Q: The target is a bacterial DUF1330 domain-containing protein: MIKPAYWMARSQVINPAEYSEYVKRAGPASRDYGAEILSRGGRFEILEGTLQFQRFVLVKYPSFDAAMDFYHSQAYREAAAFRLSGAGINELVIVEGEDSG

The starting nanobody, numbered sequentially along its chain, is: EVKLVESGGGLVQPGGSLRLSCAASGFTFSDYMMGWYRQTPGKQRDLVADISSGGNPAYGDSVKGRFTISRDNTKNTVYLQMNSLKPEDTAVYYCARLDYTWDSLDFYWGQGTQVTVSS

A: All structures and outcomes here are computed predictions of the binding interface, not measurements.

Q: What does the binder substitution Y59R do?

A: Y59, in CDR2, hydrogen-bonds through its backbone to target Q12. With arginine, the design ranks worse. R59 only grazes target Q12 and Q52, although binder Y37 gains a hydrogen bond to the backbone of target V13. The tyrosine ring may help hold its own backbone in place.

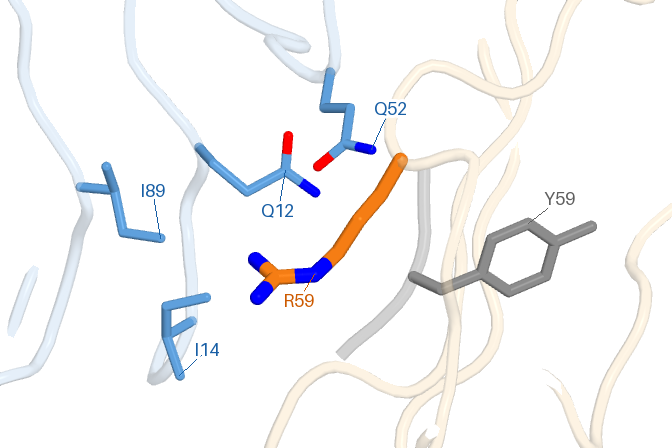
Y59R is shown with target Q12, I14, Q52 and I89, with the old side chain gray, the new one orange and the target's residues blue. In every panel, a dashed line is a polar contact in that particular model; the description keeps to bonds found in a majority of the models.

Q: What about L105R, in CDR3?

A: L105 rests against target V13 and the helix residues Y19, S20 and V23. Computed binding drops sharply. The variant cannot be placed reliably on the target, so its contacts are unknown, but a long, charged side chain probably suits this largely nonpolar patch poorly.

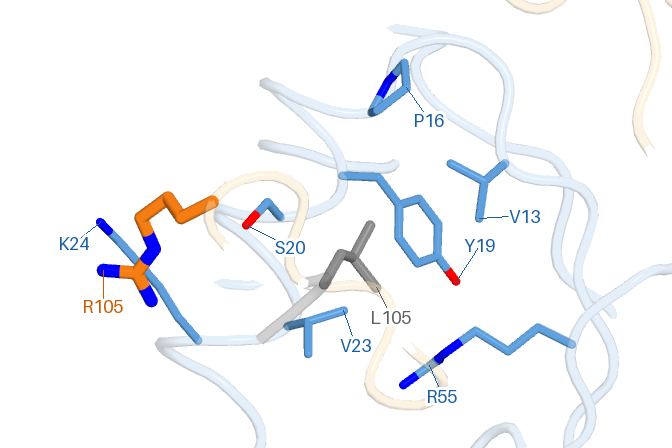
L105R is overlaid on the earlier design's pose, near target V13, Y19, S20 and V23.

Q: And W102V, in the same loop?

A: W102 lies against target G27, R31, I37 and R40, and its backbone hydrogen-bonds to that arginine. The variant ranks better and becomes the running best. V102 makes no consistent contact, but binder D103 gains a salt bridge with target R40. Removing the bulky ring may let the loop settle so that these charges pair.

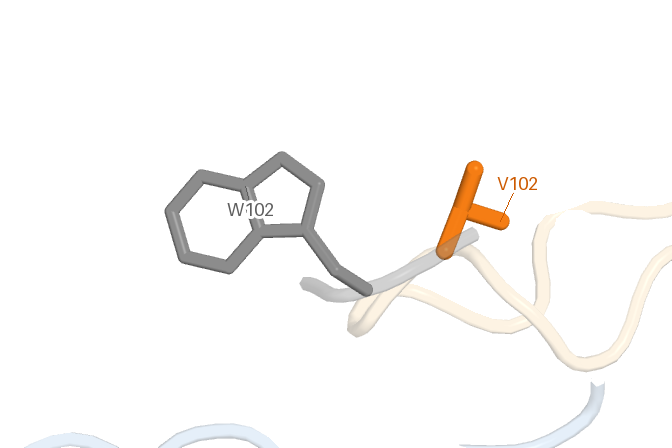
W102V is shown with the old binder overlaid on the new pose and no target residue near enough to draw.

Q: With V102 in place, how does N56L/A58Y/Y59W fare?

A: In CDR2, the backbones of N56 and Y59 bond to target Q54 and Q12 respectively, while A58 touches target Q52 and Q54. This round ranks worse. L56 now meets target I46 and Q52, Y58 meets target Q12 and Q52, and W59 has no stable partner. Binder D50 gains a hydrogen bond to target Q12, but losing both backbone bonds may cost more. No single substitution can be blamed.

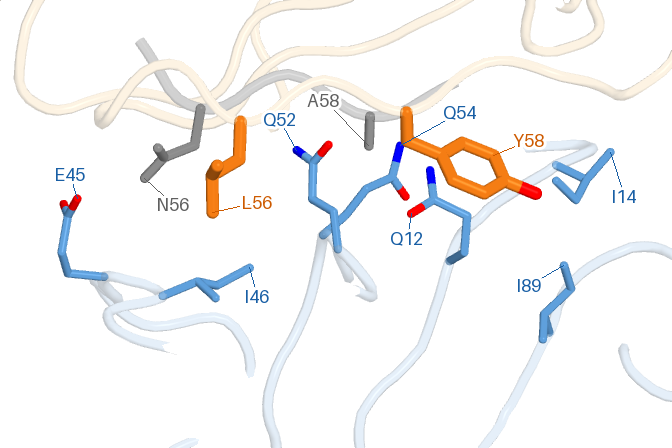
A58Y and N56L are shown with target residues including Q12, I46, Q52 and Q54.

Q: What happens with T101W?

A: T101, in CDR3, only brushes target R40, G41 and G42. Computed binding goes down. W101 merely skims target R40, and elsewhere binder L105 gains contact with target V13 while binder Y59 loses its bond to target Q12. The large ring seems to find no pocket to fill.

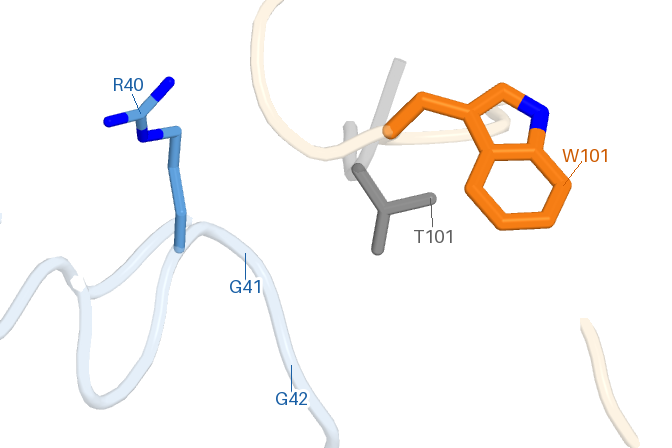
T101W is shown beside target R40, G41 and G42.

Q: And T101Y?

A: It replaces the same threonine, lightly touching target R40 through G42, and it too ranks worse than the running best. Y101 makes only glancing contact with target R40. An aromatic side chain here apparently adds bulk without useful packing.

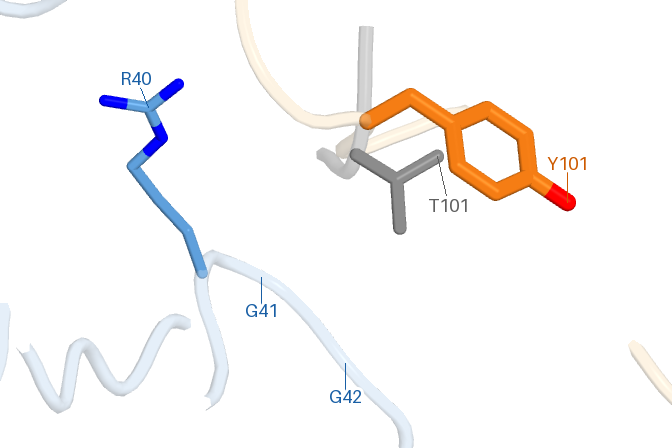
T101Y is shown beside target R40, G41 and G42.

Q: What does L105A do?

A: In the running best, L105 sits against target P16, Y19 and S20. The alanine variant ranks far worse. A105 reaches only target S20, and binder N56 loses its bond to target Q54, although binder D103 and S104 pick up contacts with target K24. Together with the arginine result, this suggests that the helix needs a sizeable hydrophobic partner.

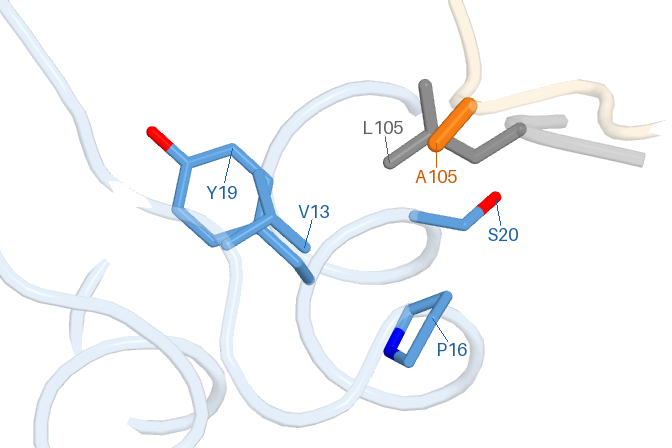
L105A is shown with target V13, P16, Y19 and S20.

Q: How about its neighbour, S104L?

A: The backbone of S104 hydrogen-bonds to target S20. Leucine lowers computed binding. L104 leans on target K24 and the bond is gone, so the larger side chain may shift the loop along the helix, trading a polar contact for less useful packing.

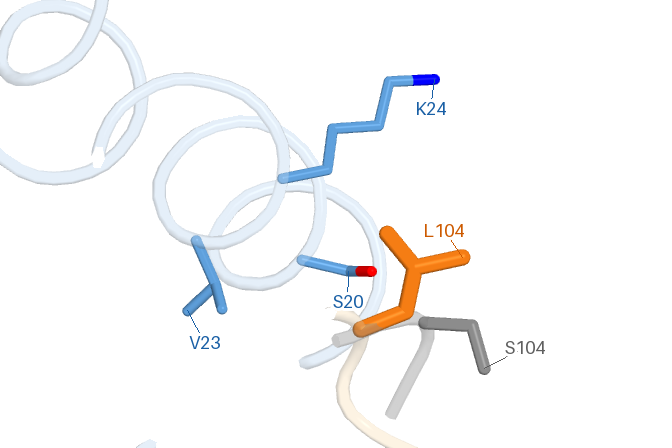
S104L is shown with target S20, V23 and K24.

Q: What comes of N56S/P57V/F107R?

A: N56 has its backbone bond to target Q54, P57 grazes that same residue, and F107 in CDR3 rests on target P16. The combination ranks worse. S56 has no lasting contact, V57 brushes target Q52, and R107 stays on target P16, while binder D46 gains a hydrogen bond to target N15. Losing the backbone bond or the aromatic ring against proline could explain it, but the effects are not separated.

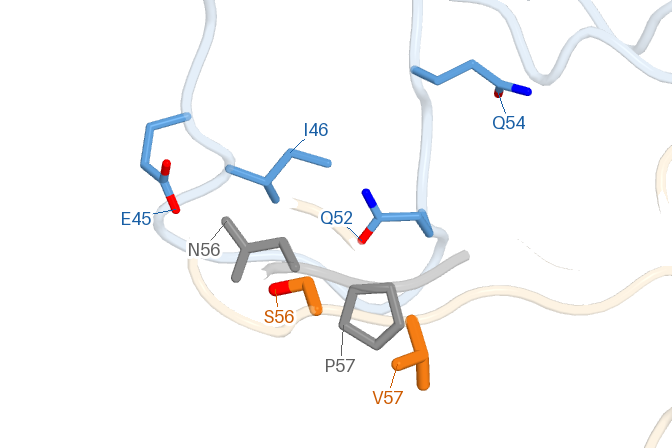
N56S and P57V are shown with target E45, I46, Q52 and Q54.

Q: And N56L/P57H/Y100Q?

A: N56 and P57 start with those same contacts, and Y100 in CDR3 lies across target V13, G41, Q54 and R55. Computed binding falls. L56 keeps the backbone bond and meets target F44 and I46, while H57 hardly engages. Q100 touches target G41 and hydrogen-bonds to target R55, but leaves V13 and Q54. That lost packing may matter, though the contacts give no clear explanation.

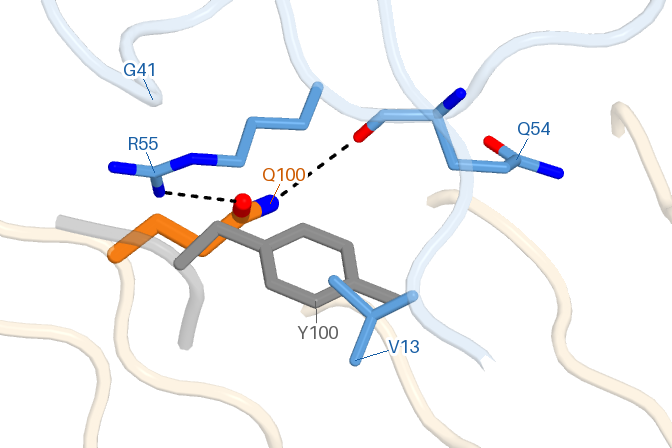
Y100Q is shown with target V13, G41, Q54 and R55.

Q: What about A58S alone?

A: A58 sits against target Q52 and Q54. Computed binding goes up, so the running best now carries W102V/A58S. S58 stays against target Q52 and hydrogen-bonds both to its backbone and to target Q12. A hydroxyl probably suits this glutamine-rich patch because it supplies a bonding partner with little added bulk.

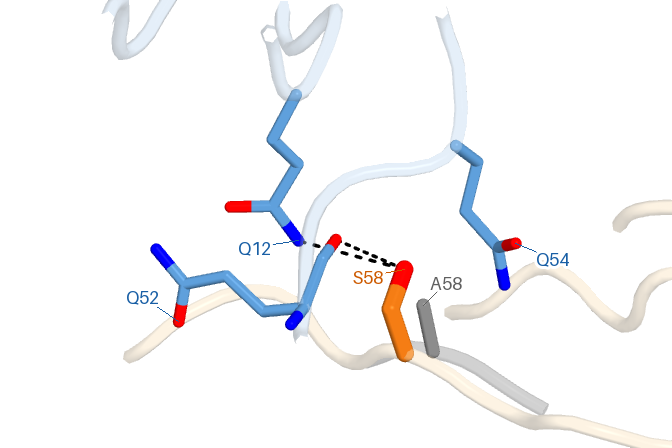
A58S is shown with target Q12, Q52 and Q54.

Q: How does M33Q/S58A/D103G compare with that?

A: M33, in CDR1, contacts target F44 and Q54, S58 makes the bonds just described, and D103 pairs with target R40. The design ranks worse. Q33 hydrogen-bonds to target Q54 but leaves F44, A58 only packs, and G103 loses the salt bridge. Undoing the favorable serine probably contributes, while the shares of the other substitutions are unknown.

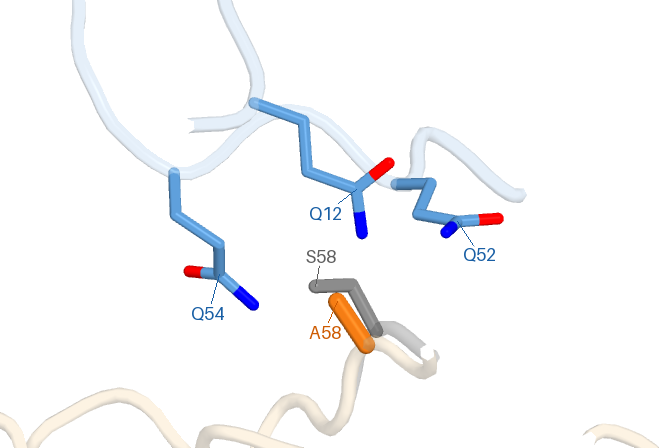
S58A is shown with target Q12, Q52 and Q54.

Q: And S58A/Y100F/T101Y?

A: S58 bonds to target Q12 and Q52, Y100 covers target V13, G41, Q54 and R55, and T101 skims target R40 through G42. Computed binding goes down steeply. A58 gives up the serine's bonds, F100 keeps most of the packing and bonds through its backbone to target R55, and Y101 remains peripheral. Alanine at 58 and tyrosine at 101 each rank worse in single comparisons, so the drop cannot be pinned on phenylalanine.

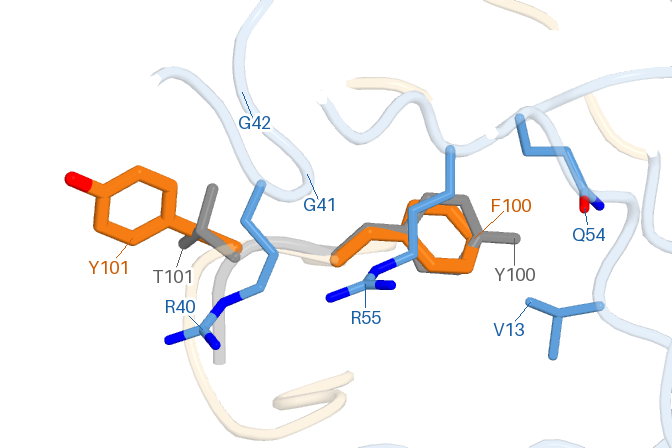
Y100F and T101Y are shown with target residues including V13, R40, G41 and R55.

Q: What does G54S/P57V/Y100S do?

A: Binder G54, in CDR2, has no regular contact, P57 brushes target L51 and Q54, and Y100 packs as before. This round ranks better and gives the new running best. S54 hydrogen-bonds to target E45, while V57 only grazes target Q54. S100 touches target G41 and bonds to target R55 and the R40 backbone.

Other CDR3 contacts shift too. V102 now meets target I37 and bonds through its backbone to target R40, D103 loses its salt bridge, and L105 trades packing on target Y19 and S20 for V13. The new hydrogen bonds may outweigh the losses, but the gain belongs to the substitutions as a set.

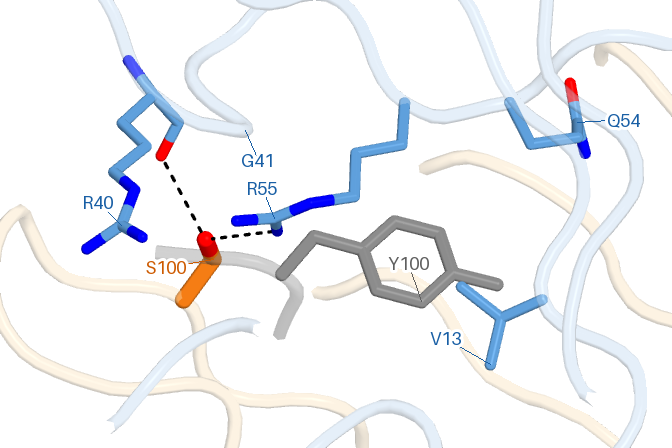
Y100S is shown with target V13, R40, G41, Q54 and R55.

Q: On that design, what about Y59F?

A: Y59 still bonds through its backbone to target Q12. Computed binding is essentially unchanged, and the running best keeps tyrosine. F59 makes the same bond, which suggests that the hydroxyl is dispensable and a ring of this size is enough.

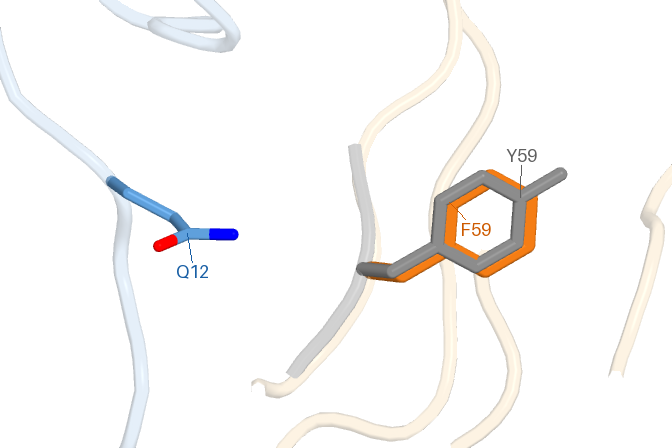
Y59F is shown with target Q12.

Q: And S58L?

A: Here S58 hydrogen-bonds to target Q12 and touches target Q52 and Q54. Leucine ranks worse. It contacts those same glutamines without the bond, and binder N56 and Y59 lose their backbone bonds. Binder L47 also leaves target Q12, although the salt bridge from binder D103 returns. The extra bulk probably nudges CDR2 out of position.

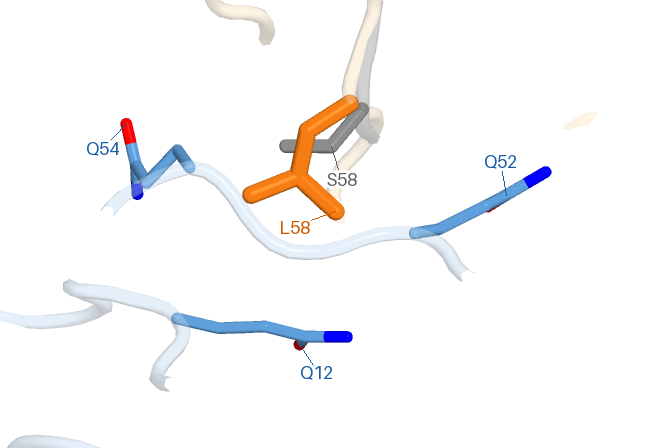
S58L is shown with target Q12, Q52 and Q54.

Q: Which design is best overall?

A: The one carrying G54S/P57V/A58S/Y100S/W102V. It ranks far better than the start, and its interface is predicted with confidence: EVKLVESGGGLVQPGGSLRLSCAASGFTFSDYMMGWYRQTPGKQRDLVADISSSGNVSYGDSVKGRFTISRDNTKNTVYLQMNSLKPEDTAVYYCARLDSTVDSLDFYWGQGTQVTVSS

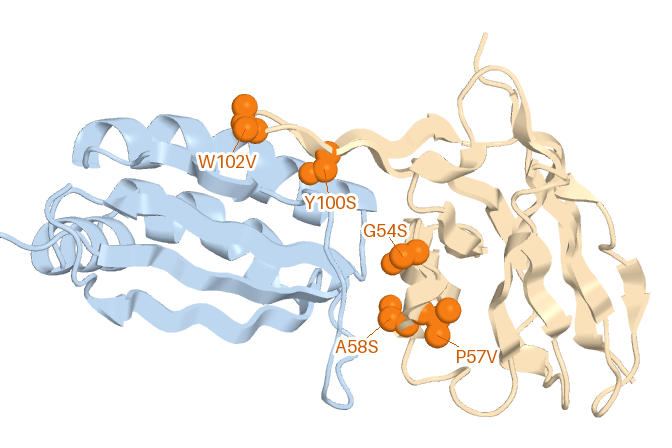
The whole final complex is shown with the target pale blue, the binder pale orange and the side chains that differ from the start as orange spheres.

Q: What does this target want from a binder?

A: The predictions favor a substantial hydrophobic side chain at binder 105, facing target V13 and the adjoining helix, and a small hydrogen-bonding one at 58, among the target's glutamines. They prefer valine to tryptophan at binder 102 and accept tyrosine or phenylalanine at 59. Serines at binder 54 and 100, reaching target E45, R40 and R55, are favored as a set with V57.

The best design also keeps binder M33 and N56 against target F44 and Q54, and binder F107 on target P16, though none is varied alone. Its framework contributes too, with Y37, Q44 and L47 along target Q12 through P16, but these are untested.

The predictions argue against arginine or alanine at binder 105, large aromatics at 101, leucine at 58 or 104, and arginine at 59. More broadly, they disfavor adding bulk at the expense of the loops' backbone hydrogen bonds to the target.